Sequence changes in a minibinder against an InlB B-repeat-containing protein

The target was an InlB B-repeat-containing protein from Lactobacillus delbrueckii.

Target sequence: MVKVTAAKGTLTFSSNDGSGCRQKKIFTLGKKVTLPKTGFNREGYKFLNYTVATNGKGKKYRLGKAYTFKKSTTLWAQYRKLENYTIQIAANQGFGKNITLHELEGDKITLPETGFSKPGYVLDSFNTQADGSGKKYDLGASYALKDVTLYAQYRKLPASEKP

Starting binder sequence: MSLEDEAKKKMEEAKKEFAKYPPVYKIYAYAAIDSLKYVFKQRSKKAKSRKELEEIFDEILEDLKEVREEMKKLAS

The predicted pose of the binder on its target:
Amino acid sequence: MVKVTAAKGTLTFSSNDGSGCRQKKIFTLGKKVTLPKTGFNREGYKFLNYTVATNGKGKKYRLGKAYTFKKSTTLWAQYRKLENYTIQIAANQGFGKNITLHELEGDKITLPETGFSKPGYVLDSFNTQADGSGKKYDLGASYALKDVTLYAQYRKLPASEKP
Amino acid sequence: MSLEDEAKKKMEEAKKEFAKYPPVYKIYAYAAIDSLKYVFKQRSKKAKSRKELEEIFDEILEDLKEVREEMKKLAS
């Protein structure tokens, strides 16, 4: 006995990163398919959208949005290069070598707990303003920073604790 | 021996070298050396090749030489 079934096709998701990785899914034609947000990771790049053309020309199909599946098709992942940020950490009114770090967008850094000293004081925190009027950042804590200069802040010690 | 171990050794040798200095100068040197240890640690995490790690190591050694030269000027 021959049953009439809904027509089906293959939706292929290509990594488009030179690896040749693909994911294939079978769907009924006409189905609205939510496009995957995950499953593709290209080092140094941010995953942006899908396109039908390998070179990214034409309609952009957004991650996580419905795509109407009409025929067997390959969707190609498209990316943009991650931004590089410069993070500077300044001794400010204390002693220590100023620090410059170059971080990729989204990477976290752990702020130092040492490396800056001011006699009669302890290193307290970092701040976006030299005078401490800006945003405070904690010693040893991890942050995903953008372009920024952080200034060491010092808290005075009682005289009995001075070396 | 890894470059990380070698860097630790160089930093400890430098701290020992400065231990004889008066306290104010010693505080300067130790702070600078601790900053270099931090920078090496942060940059080495991201090194993707031995060559890249060697470049980071060489830059840190050059910075350490600058600390030594600065300390010699202060002691003279």

All structures and outcomes here were computed rather than measured, and real binding may differ.

Mutant 1. Ala31Gly + Glu66Asn was predicted to weaken binding relative to the starting design, the initial reference. In the binder's second helix, Ala31 had grazed target Phe95, Gly96 and Gly115 to Ser117, whereas glycine grazed only Gly115. In the third helix, Asn66 lost the salt bridge to target Lys97. Binder Tyr28 also left target Phe95. Glycine may have loosened the helix, but the two effects were not separated.

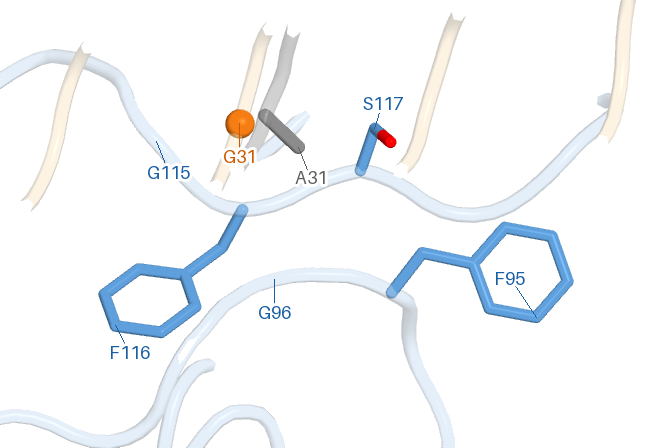
Ala31Gly near target Phe95, Gly96 and Gly115 to Ser117, with the old side chain gray, the new one orange and target residues blue. In every panel, a dashed line is a polar contact in that particular model; the text follows the consensus of the predictions, so the two can differ.

Mutant 2. Ala31Met + Gln42Val gave a predicted loss. Met31 lay against target Gly115 to Ser117, and Val42, further along the second helix, kept glutamine's contact with target Leu101. However, binder Ser35 lost its hydrogen bond to the target Gly115 backbone, and binder Glu66 its salt bridge. The bulkier methionine may have displaced neighboring contacts, though valine could also have contributed.

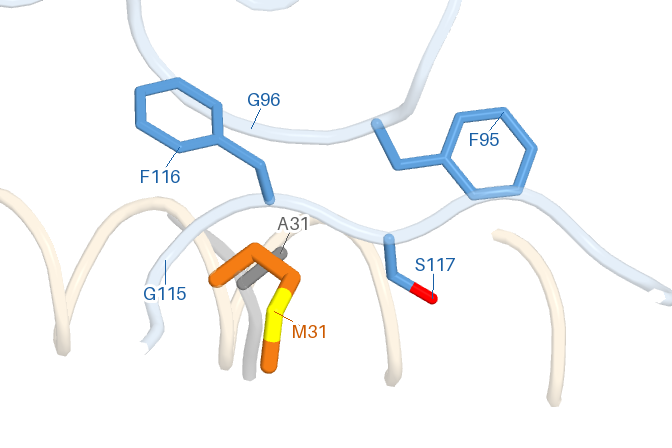
Ala31Met beside target Phe95, Gly96 and Gly115 to Ser117.

Mutant 3. With Lys46Arg + Lys48Phe, predicted binding was sharply reduced, and the binder could not be placed reliably. Lys46, late in the second helix, had paired with target Glu103 and hydrogen-bonded to the His102 backbone. Lys48, in the following loop, had paired with target Glu43. Since arginine keeps the positive charge, the uncharged phenylalanine was a plausible but unproven cause.

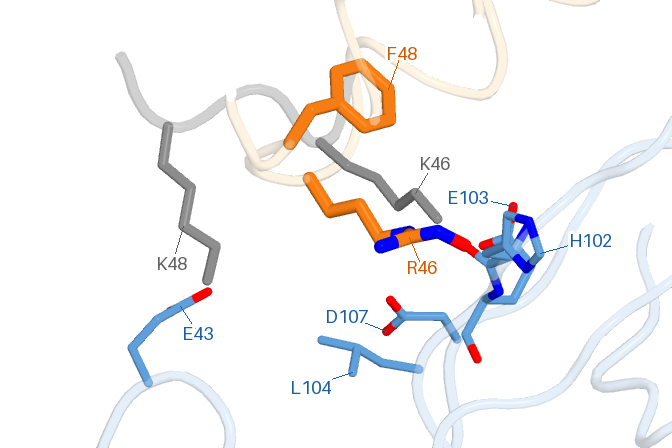
Lys46Arg + Lys48Phe with target Glu43, His102 and Glu103.

Mutant 4. Glu66Asp left predicted binding essentially unchanged, and the reference was kept. The shorter acid no longer reached target Lys97, suggesting that this salt bridge from the third helix contributed little.

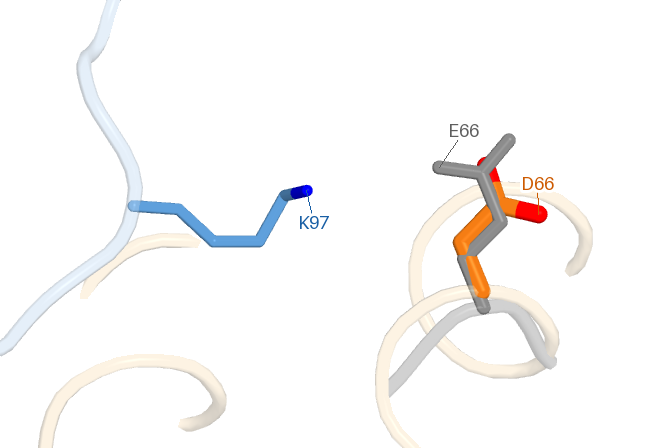
Glu66Asp and target Lys97.

Mutant 5. Ala32Glu was predicted to strengthen binding and became the reference. Alanine, in the second helix, had only brushed target loop residues Gly96 and Lys97. Glutamate lay against both, hydrogen-bonded to their backbone and formed a salt bridge with Lys97, while binder Glu66 lost its own. Binder Ile27 also gained contact with target Phe95, although Ser35 left target Ile99. A long acidic side chain apparently suited this loop because it could engage both the backbone and the positive charge.

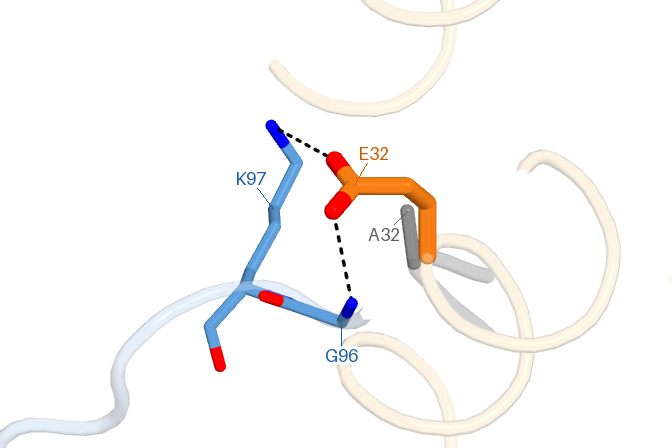
Ala32Glu with target Gly96 and Lys97.

Mutant 6. Predicted binding was about the same after Asp34Glu, which was not retained. The contact of this second-helix residue moved from target Thr114 to Gly115, so either acid seemed able to rest against that loop.

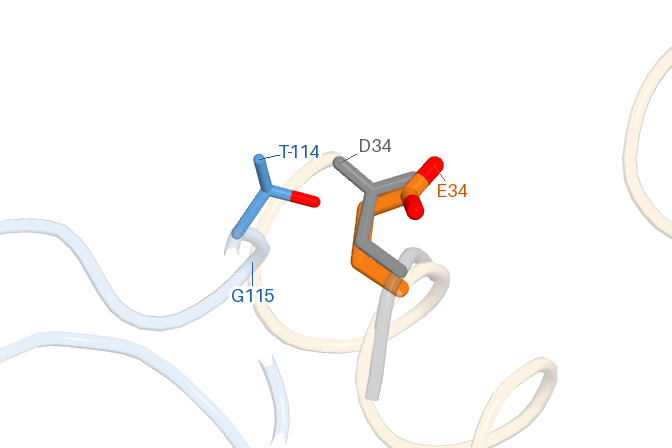
Asp34Glu beside target Thr114 and Gly115.

Mutant 7. Asp34Pro + Tyr38Phe produced a large predicted loss, with no dependable model of the complex. Binder Tyr38, in the second helix, had nestled among target Ile99, Leu101, Leu111 and Pro112 and hydrogen-bonded to the Thr110 backbone. Phenylalanine lacks the hydroxyl for that bond, while proline probably distorted the helix where Asp34 had met target Thr114. Either could have been responsible.

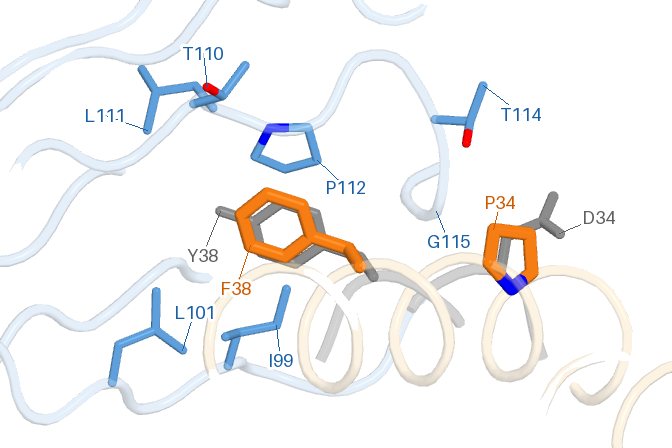
Asp34Pro + Tyr38Phe with target Ile99, Leu101, Thr110 to Pro112 and Thr114.

Mutant 8. Ala31Met + Leu36Gln was predicted to diminish binding greatly. In this reference, binder Ala31 rested on target Phe95, but methionine lay on Gly115 instead. Leu36, also in the second helix, had lain against target Lys97, while glutamine made no lasting contact. The binder's Glu32 salt bridge and its Ile27 and Asp34 contacts disappeared too, suggesting that the pair unsettled the helix along both target loops.

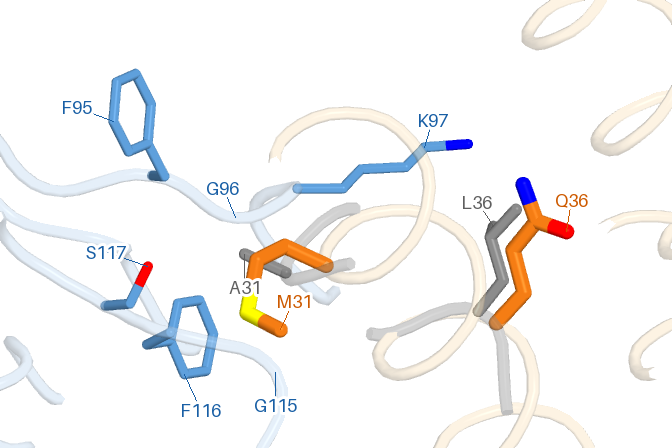
Ala31Met + Leu36Gln near target Phe95, Lys97 and Gly115.

Mutant 9. Leu36Lys alone reduced predicted binding. The new lysine scarcely reached target Lys97, and binder Glu32 lost its salt bridge to that residue. Leucine probably supported the hydrocarbon stem of Lys97, whereas a second positive charge would tend to repel it.

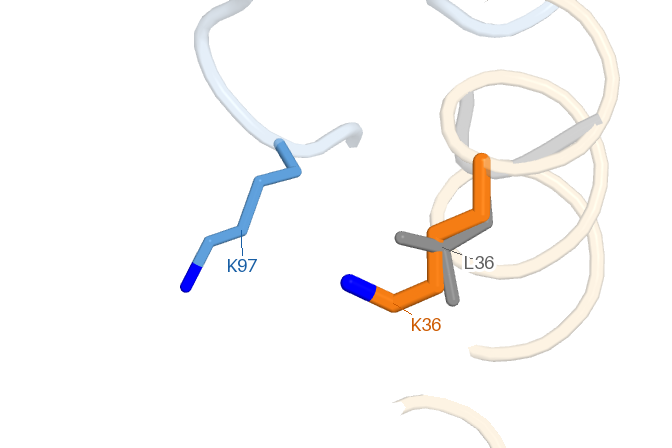
Leu36Lys and target Lys97.

Mutant 10. A large predicted loss followed Leu36Tyr + Tyr38His, and the binder's position became uncertain. Tyrosine may have been too bulky beside target Lys97, and the smaller, more polar histidine may have filled the hydrophobic patch around target Ile99 and Leu101 poorly. Their contributions could not be distinguished.

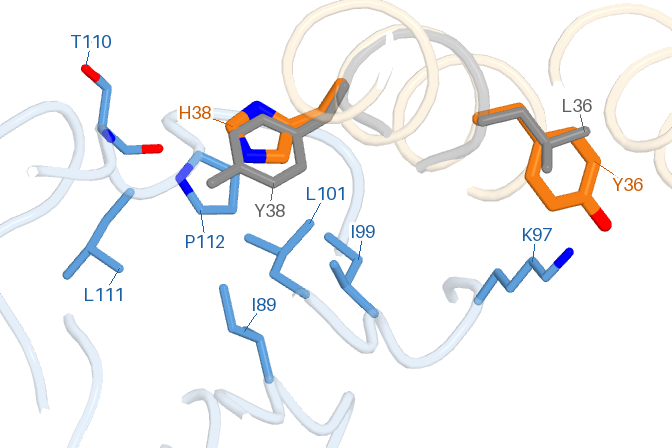
Leu36Tyr + Tyr38His with target Lys97, Ile99, Leu101 and Thr110 to Pro112.

Mutant 11. Ala31Leu + Ser35Asp was predicted to weaken binding severely, leaving no trustworthy bound arrangement. Binder Ser35, in the middle of the second helix, had hydrogen-bonded to the backbone of target Lys97 and Gly115. Aspartate would put a charge in this narrow space and cannot donate a hydrogen bond as serine does. Leucine may have added crowding near target Phe95.

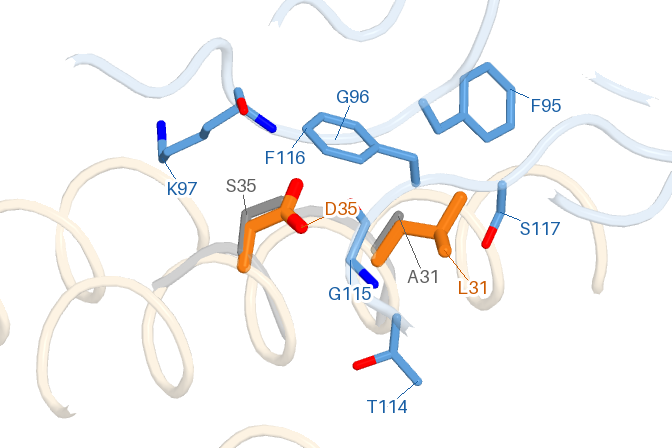
Ala31Leu + Ser35Asp, laid onto the earlier design's pose, near target Phe95, Lys97 and Gly115.

Mutant 12. Gln42Asn gave a predicted loss. Asparagine kept the contact with target Leu101 and even added a hydrogen bond to target Glu103, so the contacts did not explain the result.

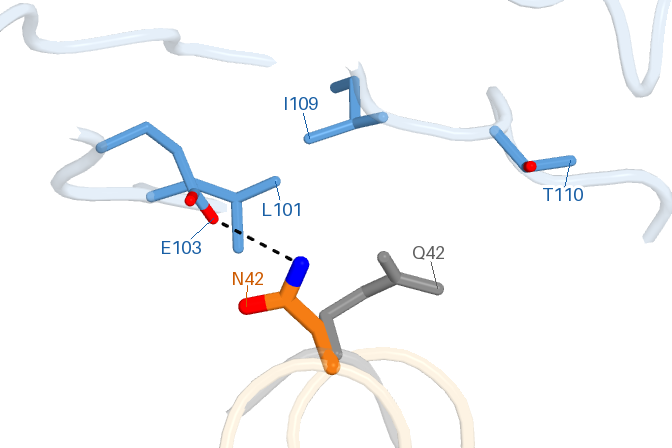
Gln42Asn with target Leu101 and Glu103.

Mutant 13. Predicted binding was reduced by Ile27Phe, early in the second helix. Both side chains lay against target Phe95, but binder Asp34 lost its contact with target Thr114. The rigid ring may have shifted the helix without adding a useful interaction.

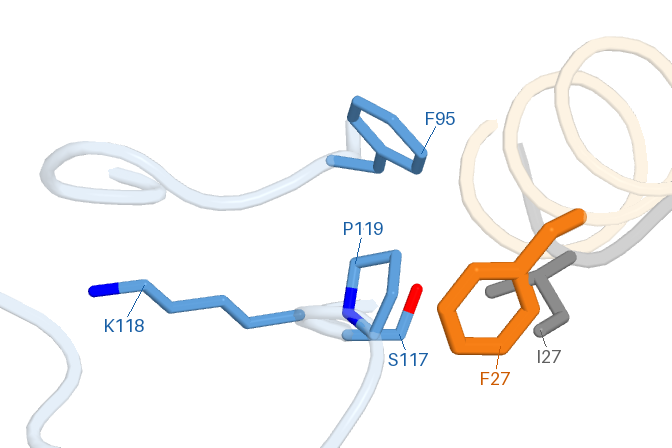
Ile27Phe near target Phe95 and Ser117 to Pro119.

Mutant 14. Ala7Met + Ile27Glu was predicted to boost binding, and both changes joined Ala32Glu in the new reference. Glu27 kept the contact with target Phe95, reached Ser117 and Pro119, and hydrogen-bonded to Ser117. Its hydrocarbon stem and polar tip seemed to match this mixed surface. Position 7, in the first helix, had no lasting target contact before or after. Glu27 was therefore the likelier source of the gain, although it was not tested alone.

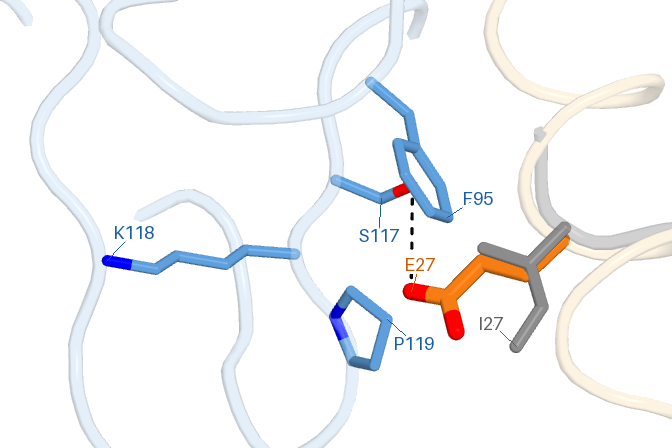
Ile27Glu with target Phe95, Ser117 and Pro119.

Mutant 15. Glu27Phe + Glu32Asn caused a large predicted loss. Phe27 only skimmed target Ser117, giving up the hydrogen bond and the packing against Phe95 and Pro119. Asn32 still touched target Gly96 and Lys97, but lacked the salt bridge and the bond to the Gly96 backbone. Polar attachment was thus eroded at two sites, which probably accounted for the size of the loss.

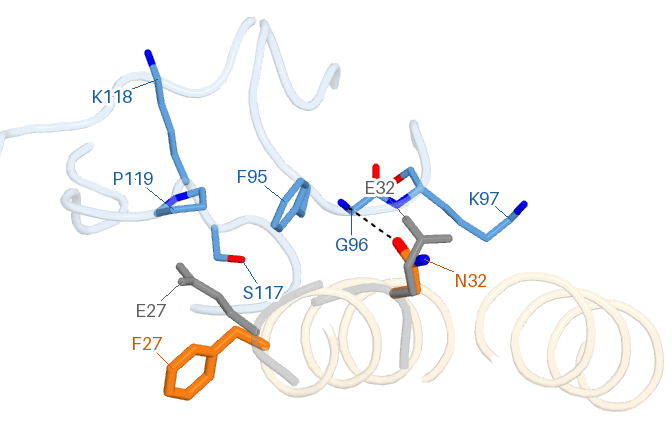
Glu27Phe + Glu32Asn with target Phe95 to Lys97, Ser117 and Pro119.

Mutant 16. Tyr38Leu + Val67Gln was predicted to diminish binding sharply, and no reliable complex emerged. Leucine offered neither tyrosine's broad ring nor its hydrogen bond to the target Thr110 backbone. Val67, in the third helix, had only grazed target Lys97, but a polar replacement might have disturbed the binder's own packing.

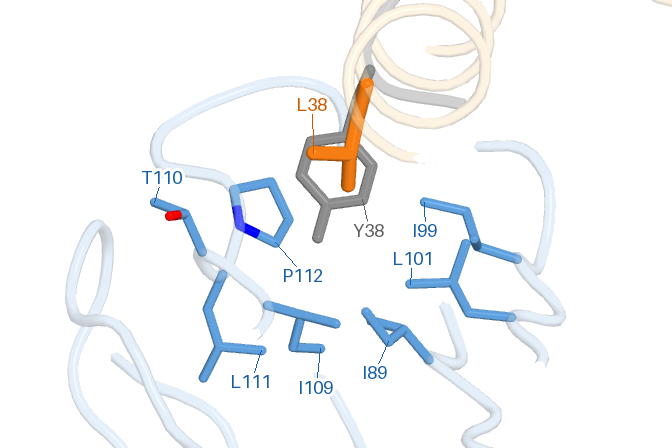
Tyr38Leu among target Ile99, Leu101 and Thr110 to Pro112.

Mutant 17. Tyr28Lys made little difference to predicted binding and was not carried forward. Lysine preserved this second-helix contact with target Phe95, suggesting that a ring was unnecessary. Binder Glu32 lost its salt bridge and backbone hydrogen bond to target Lys97, and the contacts did not reveal why this was tolerated.

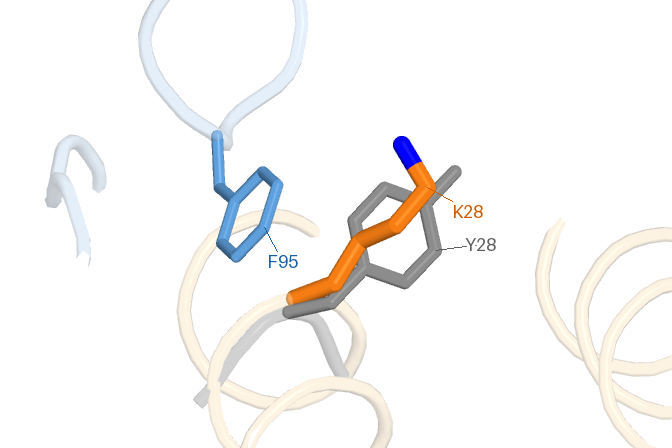
Tyr28Lys and target Phe95.

Mutant 18. Ser35Glu alone greatly reduced predicted binding, and the binder could no longer be positioned with confidence. Serine had fitted against target Lys97 and Gly115 while hydrogen-bonding to the Lys97 backbone. As with aspartate in mutant 11, a larger, charged side chain probably could not be accommodated between the two loops.

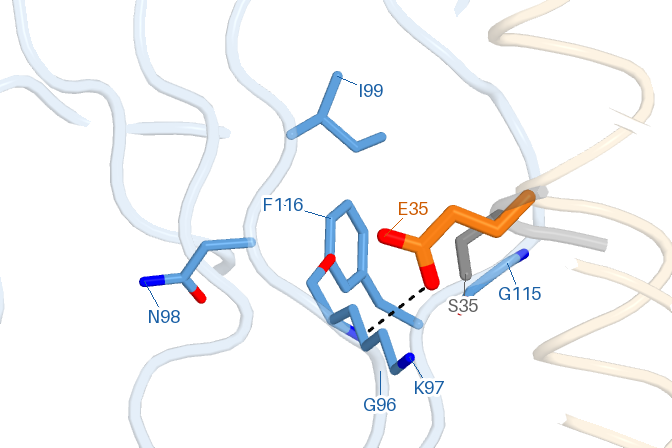
Ser35Glu near target Gly96 to Ile99, Gly115 and Phe116.

Mutant 19. Glu32Asp + Lys46Ile was predicted to weaken binding. Asp32 stayed against target Lys97 and bonded to its backbone, but lost the salt bridge and the Gly96 contacts. Ile46 could not pair with target Glu103 and only brushed it and His102. Binder Ser35 regained a hydrogen bond to the target Gly115 backbone, which apparently did not offset the shorter reach at position 32 and the missing charge at 46.

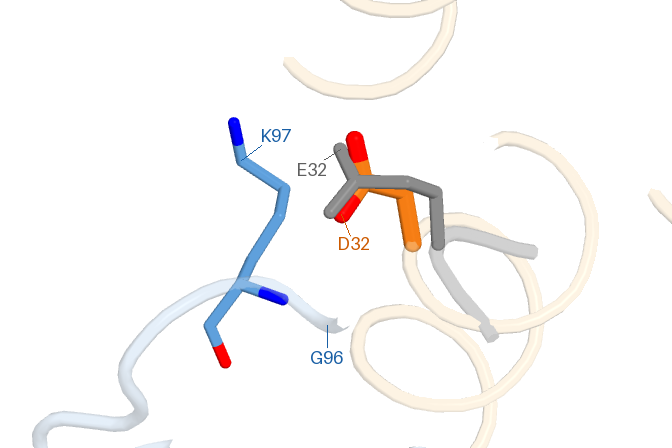
Glu32Asp with target Gly96 and Lys97.

The best design was mutant 14, carrying Ala7Met + Ile27Glu + Ala32Glu. Its interface was modelled with confidence, and its predicted binding was much improved over the start.

Final binder sequence: MSLEDEMKKKMEEAKKEFAKYPPVYKEYAYAEIDSLKYVFKQRSKKAKSRKELEEIFDEILEDLKEVREEMKKLAS

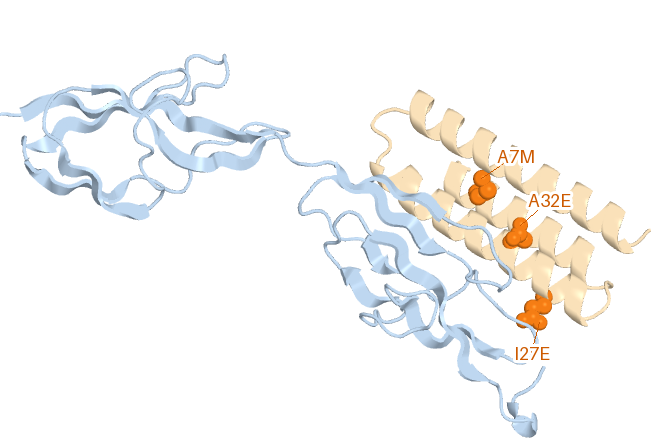
The final complex, with the target pale blue, the binder pale orange and side chains that differ from the start as orange spheres.

Overall, the predictions favored an interface carried by the binder's second helix. They favored glutamate at 32, long enough to engage the Gly96 and Lys97 backbone and the Lys97 charge on the target, and probably glutamate at 27, spanning target Phe95, Ser117 and Pro119. Between the target loops, small Ser35 was preferred, with hydrophobic Leu36 against target Lys97. Tyr38 and Val39 covered the hydrophobic strand surface around target Ile99, with Gln42 on target Leu101 and positively charged Lys46 opposite Glu103. Ala31, Tyr38 and Lys46 appeared worth keeping, although they were replaced only in paired changes. Lysine at 28, glutamate at 34 and aspartate at 66 were tolerated. The predictions argued against an acid at 35, lysine at 36, phenylalanine at 27 and asparagine at 42, and less directly against bulk at 31, shorter side chains at 32 and proline within the helix.